The target is a phosphate transport regulator, or possibly one domain of it, and the binder is a nanobody, a single-domain antibody of 112 residues. Every structure here was computed, and each variant was judged by how favorable its modelled interface with the target looked; nothing was measured in a laboratory. Binder residues are numbered sequentially along the chain.

Target sequence: MAKFSIIPKEEKFFDLIEVSAANMVKAAEALKDLVENWGEIHEKVLKIVELEHAGDSVTHQIIAMLHRSFVTPFDREDIALLAHSMDDVVDFIHSAADYMLLYKVGQPGGRVRELAGIILEATKEVAAAAPKLRQKAGLKQLLEHCIEINRLENLADQAYRSALVELFEEYDMVDIIKWREIYDSMESATDRCEDVANVFEGVALKNA

Starting design: EVQLVESGGGLVQAGGSLRLSCVASGIIISLHNIAWYRQPPGNERDWVATIYRDLAGYADSVKGRFTVSRDNAKNTLYLQMNSLEPEDTATYYCWDKNTDIWGQGTLVTVSS

Here is the predicted structure of the unmutated complex.
């Protein structure tokens, strides 16, 4: 009896974390679709808004469980930070899409598509890493995912810096202001993926 | 001081309609990302609907039945709930994502 009933609460924390990570991938896919298949912009941005709120709901569930749980599978502060960091990735994806709609920008260029691709790969890596949290044998693999997420963040930083140079050399001031805000949001999304990786790393080291 | 005050809840028969209101103070509602959530008895809070700028989004479970709207002059968010089902029974909250402030909620009970 006890063996079959002893895990539901602990499993639910891991389940919700994995749901949040999967939602983050969907948001990144929607952003990539928006910038690569430029059209139906209102509908595509609405999809991202809906994914942002779906992610918010999962985050609230994780935090509510923390408040009512006497025992947690790992450090409460790490669970909260992980939940909020994943939520922030989706928030910055949404901000980028929202600015594209708000500022009525034209067809996104190659740098925008490059950054959207990197964001997607980073979120996929986070989603691949998340199941390793509940697996003692998976903690080494968790650290390997963290290395890849850090590499992807470095690639995004390089693409971001190149995009800024192109903006200042080739665009007028109004377009520079608009696109700088969008690029800042996109680069911030990869920064938040790196924050998730840092939490993963801390959890792996504390529980090894 | 930011406050969100929900009203309009009550008892309604299945198939009926209700309109909820969320009156905001301390913020300009049109500049914030504000949403309706609900908490069914014994369950977690779930997202229901949002309106942000010109975009209105809905959870799958309420699409086509619920409509969110905003009156900027009254600083009020509305939720029109049609074709209500017993599964819609919950305490309904509004939440401002920008300030992380919740209202106190309004109870909706849908009887069969």
């Amino acid at each position: 009896m006890a063996k079959f009933s002893i895990i539901p609460k602990e499993e639910k924390f891991f389940d919700l974390i994995e749901v949040s990570a999967a939602n983050m991938v969907k948001a990144a896919e929607a952003l990539k679709d928006l910038v690569e298949n430029w059209g139906e912009i209102h509908e595509k941005v609405l999809k991202i808004v809906e994914l942002e709120h779906a992610g918010d709901s999962v985050t609230h569930q994780i935090i509510a469980m923390l408040h009512r749980s006497f025992v947690t599978p790992f450090d409460r502060e790490d669970i909260a930070l992980l939940a909020h960091s994943m939520d922030d990735v989706v928030d910055f994806i949404h901000s980028a899409a929202d600015y594209m709609l708000l500022y009525k920008v034209g067809q996104p260029g190659g740098r925008v598509r490059e950054l959207a691709g990197i964001i997607l790969e980073a979120t996929k890596e986070v989603a691949a890493a998340a199941p390793k949290l509940r697996q003692k044998a998976g903690l080494k693999q968790l650290l390997e995912h963290c290395i890849e997420i850090n590499r992807l963040e470095n690639l995004a930083d390089q693409a971001y810096r190149s995009a800024l140079v192109e903006l200042f050399e080739e665009y007028d001031m109004v377009d520079i202001i608009k696109w700088r805000e969008i690029y800042d949001s996109m680069e911030s999304a990869t920064d938040r993926c790196e924050d998730v990786a840092n939490v993963f790393e801390g959890v792996a080291l504390k529980n090894a | 001081e930011v406050q969100l005050v929900e009203s309009g809840g009550g008892l309604v028969q299945a198939g009926g309609s209700l309109r909820l209101s969320c009156v905001a103070s301390g913020i300009i509602i049109s500049l914030h990302n504000i949403a309706w959530y609900r908490q069914p008895p014994g369950n977690e809070r779930d997202w229901v609907a949002t309106i942000y700028r010109d975009l209105a989004g809905y959870a799958d479970s309420v699409k086509g039945r619920f409509t969110v709207s905003r009156d900027n002059a009254k600083n009020t968010l509305y939720l029109q709930m049609n074709s209500l089902e017993p599964e819609d029974t919950a305490t309904y909250y509004c939440w401002d994502k920008n300030t992380d402030i919740w209202g106190q909620g309004t109870l909706v009970t849908v009887s069969s």

The starting design lay across the target's helices, where acidic residues (Glu50, Glu52, Asp56, Asp91, Asp98) mingled with histidines and a greasy strip around Val45 and Leu46. From CDR3, the binder's Lys97 formed salt bridges with Glu52, Asp56 and Asp91, while Trp95 lay against Asp56 and His60. From CDR2, Arg53 paired with Asp98, Thr50 hydrogen-bonded to His53, and Leu55 rested on His42 and Val45. CDR1 contributed Asn33, bonded to Glu52 and His53. The framework also took part: Glu44 paired with the target's Arg68, and Lys63 with Glu50. This design was the first baseline.

The first variant carried alanine 56 to lysine, in CDR2. It was predicted to bind the target much less tightly than the baseline, which stayed in place. Ala56 had only grazed the target's Leu46. The model settled on no reliable placement for the variant, so its new contacts cannot be read; a long, charged side chain probably suited that greasy neighbor poorly.

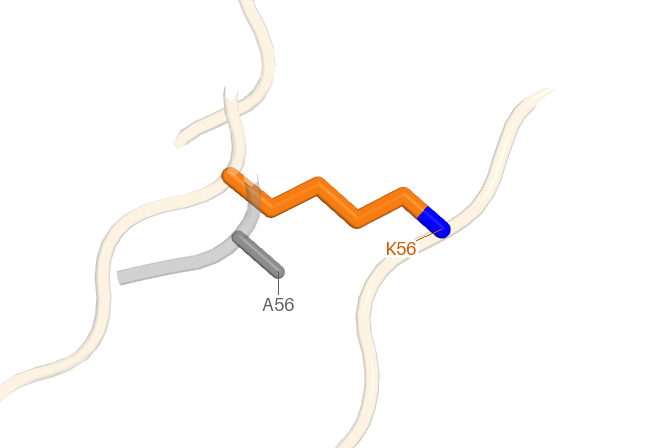
Alanine 56 to lysine, with the old side chain in gray and the new one in orange; no target residue (these are blue in the close-ups) lies near enough to be drawn. Only one of the repeated predictions is pictured each time, with dashes for its possible hydrogen bonds; the description keeps to bonds found in a majority of the models.

The next variant carried lysine 97 to valine, in CDR3. The predicted effect on affinity was strongly detrimental, and the baseline was kept. Lys97 had bridged the target's Glu52, Asp56 and Asp91. Valine has no charge to offer these acids, which probably explains why the predicted complex lost its definition.

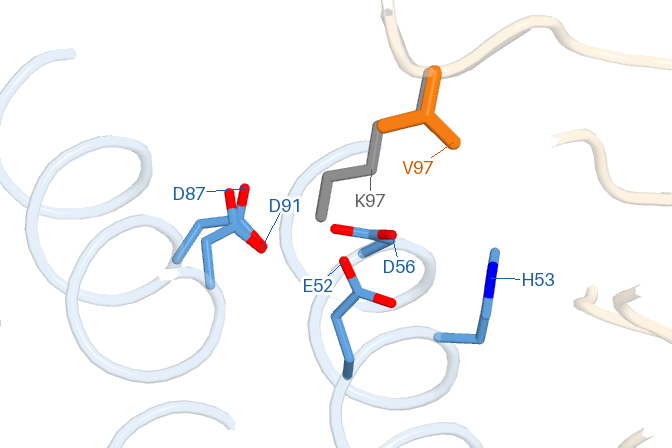
Lysine 97 to valine, laid onto the earlier design's pose, with the target's Glu52, His53, Asp56, Asp87 and Asp91.

Then came tyrosine 52 to histidine, in CDR2. Binding to the target probably improved, according to the prediction, and this variant became the new baseline. Tyr52 had stacked against the target's His94; His52 made only light contact with His94 and Asp98. Histidine can carry a positive charge, so proximity to Asp98 may have helped.

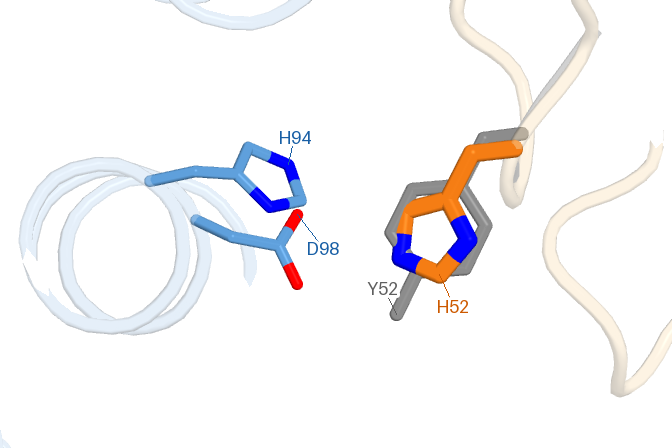
Tyrosine 52 to histidine, with the target's His94 and Asp98.

Alanine 56 to lysine was then tried again, on the new baseline. Predicted affinity fell relative to that baseline, though less severely than before, and the substitution was not kept. Lys56 touched Leu46 as lightly as Ala56 had, but Arg53 lost its packing against Asp98 and Leu55 its packing against Val45. A bulky charge beside Leu46 again seemed a poor match.

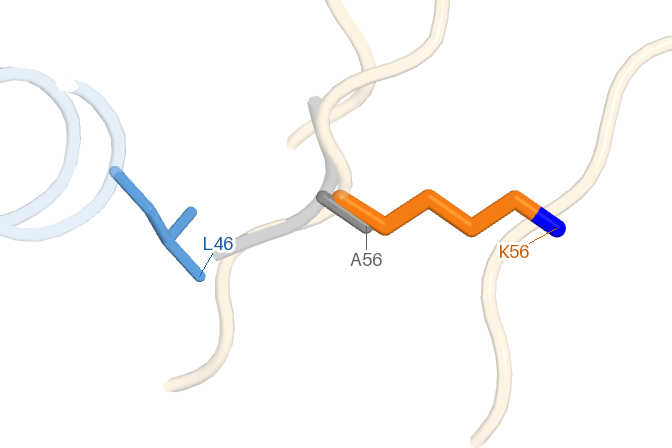
Alanine 56 to lysine on the newer baseline, with the target's Leu46.

The following variant combined two CDR1 substitutions, leucine 31 to serine and asparagine 33 to aspartate. With both adopted, the target was predicted to be held more tightly, and the pair was carried forward. Residue 31 had no steady contact before or after. Asp33 kept the hydrogen bond to His53 but placed a negative charge near the target's Glu52, normally a drawback. Elsewhere, His52 gained a hydrogen bond to Asp98, and the backbone of Tyr58 gained one to Glu50. These may have outweighed the repulsion, but the two substitutions were not separated.

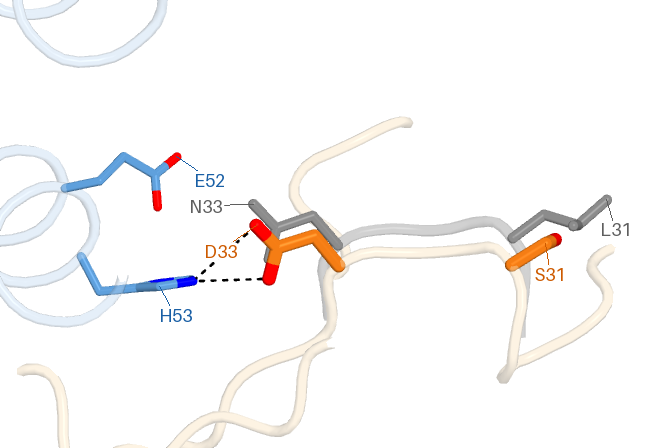
Leucine 31 to serine and asparagine 33 to aspartate, with the target's Glu52 and His53.

Next, arginine 53 to methionine was paired with leucine 55 to tyrosine, both in CDR2. After these substitutions, the binder showed a large predicted loss in affinity relative to the baseline, which was retained. Arg53 had bridged Asp98 and lain against Leu102, while Leu55 had covered His42 and Leu46. No dependable pose emerged. Methionine cannot replace arginine's charge, a likely part of the problem, but the share due to each substitution is unknown.

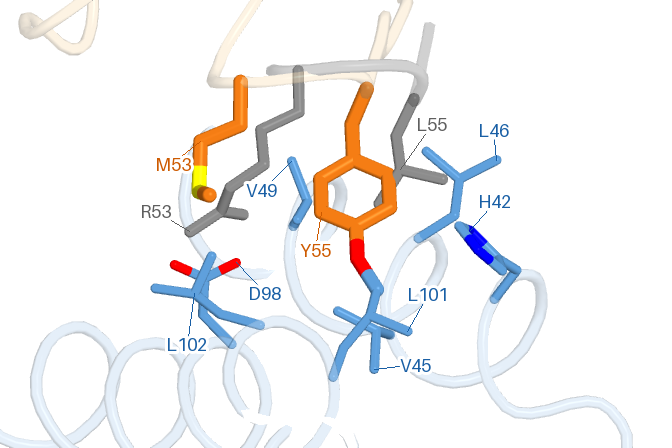
Arginine 53 to methionine and leucine 55 to tyrosine, with the target's His42, Val45, Leu46, Val49, Asp98, Leu101 and Leu102.

Another CDR2 pair followed: threonine 50 to isoleucine and histidine 52 to leucine. This variant was predicted to bind the target much less tightly than the baseline, and it was dropped. Thr50 had hydrogen-bonded to His53, and His52 to Asp98. Both replacements are purely hydrophobic and could form neither bond, which probably contributed to the lack of a trustworthy pose.

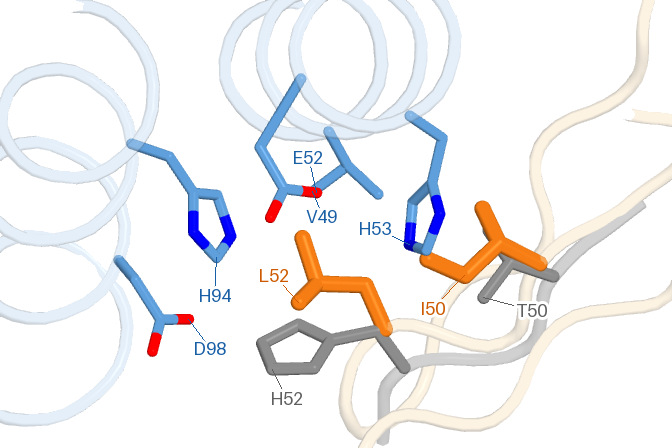
Threonine 50 to isoleucine and histidine 52 to leucine, laid onto the earlier design's pose, with the target's Val49, Glu52, His53, His94 and Asp98.

Leucine 55 to asparagine came next, alone. Its predicted effect on affinity was strongly detrimental, and the baseline stood. Leu55 had packed against the target's His42 and Leu46; Asn55 only brushed them. A polar side chain was probably a poor substitute in this greasy spot.

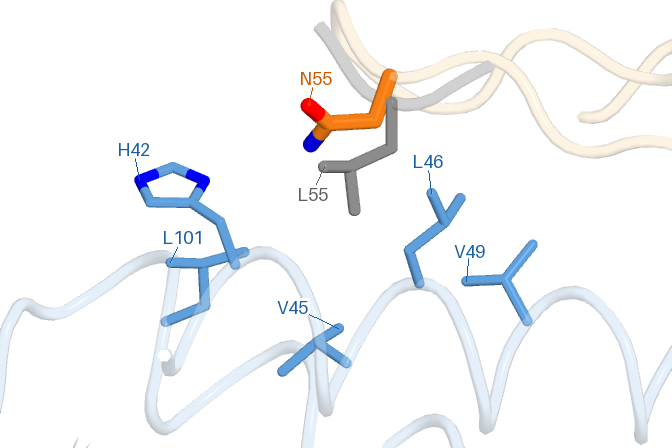
Leucine 55 to asparagine, with the target's His42, Val45, Leu46, Val49 and Leu101.

The next variant joined isoleucine 28 to threonine, in CDR1, with tyrosine 58 to arginine, in CDR2. Binding to the target probably improved, by the same kind of prediction, and both substitutions entered the baseline. Residue 28 made no steady contact in either form. Residue 58 kept its backbone hydrogen bond to Glu50, while the binder's Asp46 lost one to Gln61. The listed contacts do not explain the gain, though arginine's positive charge near Glu50 may have contributed.

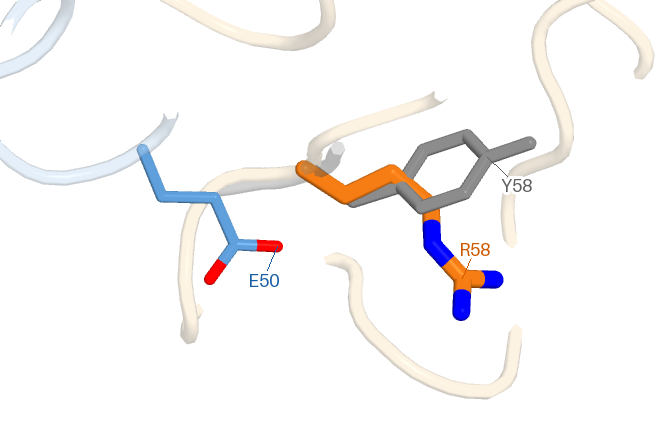
Tyrosine 58 to arginine, with the target's Glu50.

Aspartate 54 to histidine and glycine 57 to asparagine, both in CDR2, were then tested together. Predicted affinity fell far below that of the baseline, which was left unchanged. Asp54 had lightly touched the target's His42, and Gly57 had lain close to Leu46 and Glu50. With no reliable pose, the cause stays uncertain; added bulk at the glycine may have been hard to accommodate.

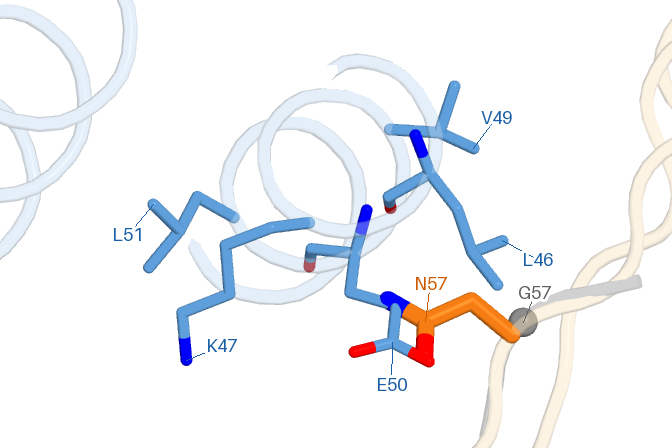
Glycine 57 to asparagine, laid onto the earlier design's pose, with the target's Leu46, Lys47, Val49, Glu50 and Leu51.

Another CDR2 pair was arginine 53 to glutamine with glycine 57 to valine. With both adopted, the target was predicted to be held much more weakly, so neither was kept. Gln53 retained a hydrogen bond to Asp98 but not the salt bridge. Val57 gained packing against Val49 and Glu50, yet the hydrogen bonds from Asp33 and Thr50 to His53, and from the backbone of Arg58 to Glu50, disappeared. The lost charge pairing probably mattered, though the two substitutions cannot be told apart.

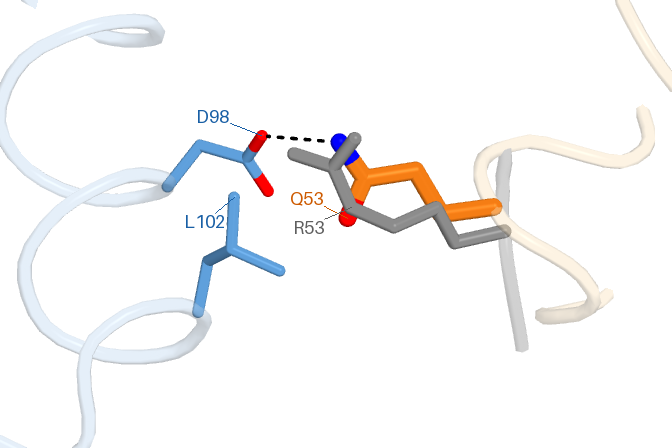
Arginine 53 to glutamine, with the target's Asp98 and Leu102.

Alanine 56 to valine followed. After this substitution, the binder showed predicted affinity on a par with the baseline, which was not replaced. Val56 lightly touched Leu46 and Glu50, and His52 gained packing against Val49 and Asp98. A small, nonpolar side chain was apparently tolerated here.

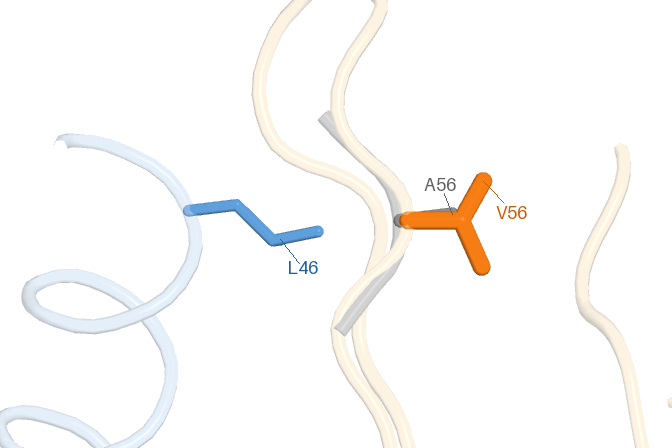
Alanine 56 to valine, with the target's Leu46.

Then arginine 53 to tyrosine was combined with lysine 97 to arginine. This variant was predicted to bind the target much less tightly than the baseline, and it was set aside. Arg97 preserved every listed contact of Lys97, including all three salt bridges. Tyr53, by contrast, only skimmed Asp98, and Leu55 lost its packing against Leu46. The missing charge at position 53 is the likelier culprit, but the pairing leaves this unproven.

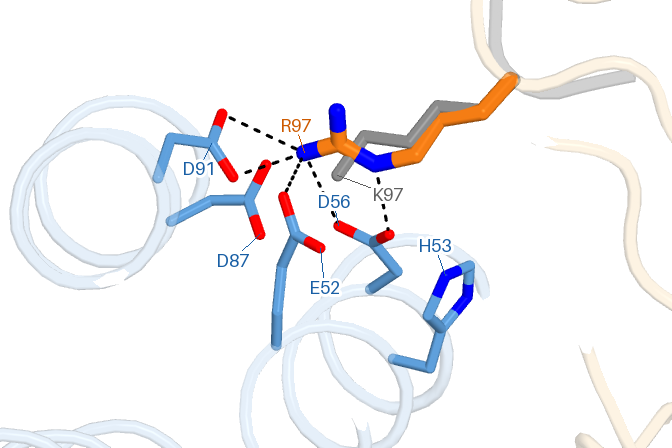
Lysine 97 to arginine, with the target's Glu52, His53, Asp56, Asp87 and Asp91.

Lysine 97 to tyrosine was tried by itself. The predicted effect on affinity was strongly detrimental, and the baseline remained. Tyr97 packed against His53 and Asp56 and hydrogen-bonded to Asp56, but the salt bridges were gone and the binder adopted a different pose. One hydrogen bond probably could not stand in for a positive charge among several acids.

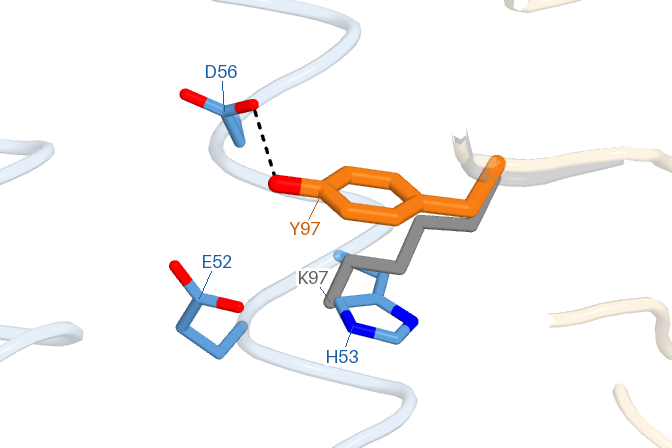
Lysine 97 to tyrosine, with the old binder laid onto the new pose and the target's Glu52, His53 and Asp56.

Threonine 50 to asparagine came next, in CDR2. Binding to the target probably improved, as predicted, and the substitution was carried forward. Asn50 kept both the hydrogen bond to His53 and the packing against it. Elsewhere, His52 lost its hydrogen bond to Asp98, and Lys97 its packing against Asp56. The contacts therefore do not account for the gain, although they show that asparagine preserved the polar link.

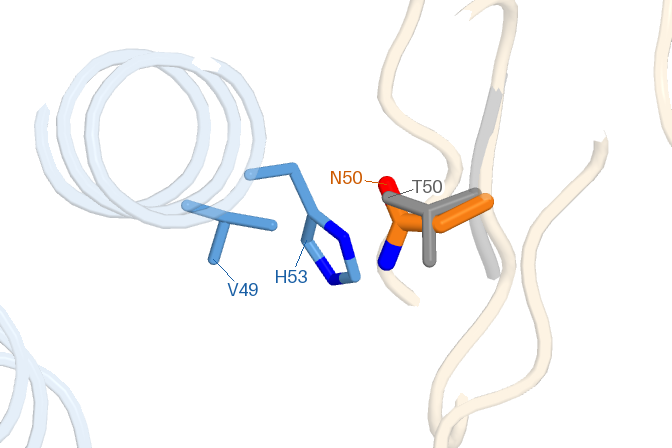
Threonine 50 to asparagine, with the target's Val49 and His53.

Aspartate 54 to leucine was tested on that baseline. Predicted affinity fell relative to it, and the substitution was rejected. Leu54 lost the light contact with His42, while nearby Leu55 gained packing against Val45. Replacing an acidic side chain with a greasy one probably removed a favorable polar match to the histidine.

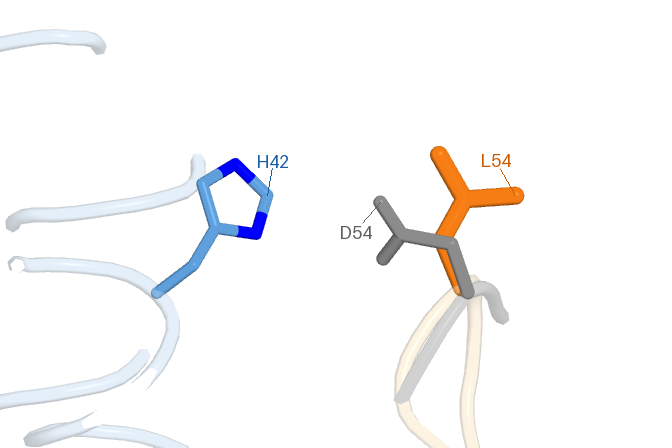
Aspartate 54 to leucine, with the target's His42.

The overall best was therefore the variant with asparagine at position 50, which also carried Thr28, Ser31, Asp33, His52 and Arg58. Its predicted binding was far better than that of the starting design, and its modelled interface was confident.

Final design: EVQLVESGGGLVQAGGSLRLSCVASGITISSHDIAWYRQPPGNERDWVANIHRDLAGRADSVKGRFTVSRDNAKNTLYLQMNSLEPEDTATYYCWDKNTDIWGQGTLVTVSS

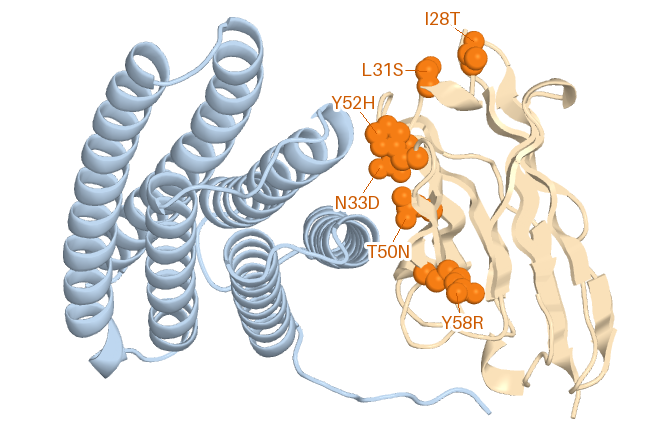
The whole final complex, with the target in pale blue, the binder in pale orange and the side chains that differ from the start as orange spheres.

Taken together, the predictions favor a binder that meets this target's acids with positive charge. Position 97 is the clearest case: lysine reaches Glu52, Asp56 and Asp91, and both valine and tyrosine were costly there. Arginine kept the contacts but was never tested alone. Position 53 seems to want arginine for Asp98, although each of its replacements came with another substitution. Position 55 calls for a greasy side chain against His42 and Leu46; asparagine failed there. Position 50 favors a polar side chain that can bond to His53, with asparagine preferred to threonine. Histidine suits position 52 better than tyrosine, and aspartate is better kept at 54 than exchanged for leucine. Position 56 should stay small and nonpolar, without lysine's charge, and glycine is the cautious choice at 57, where larger residues appeared only in losing pairs. The gains that came with Ser31 and Asp33, and with Thr28 and Arg58, belong to the pairs, not to any single residue. The unchanged framework contacts, notably Glu44 with Arg68 and Lys63 with Glu50, are worth preserving too, though no variant tested them.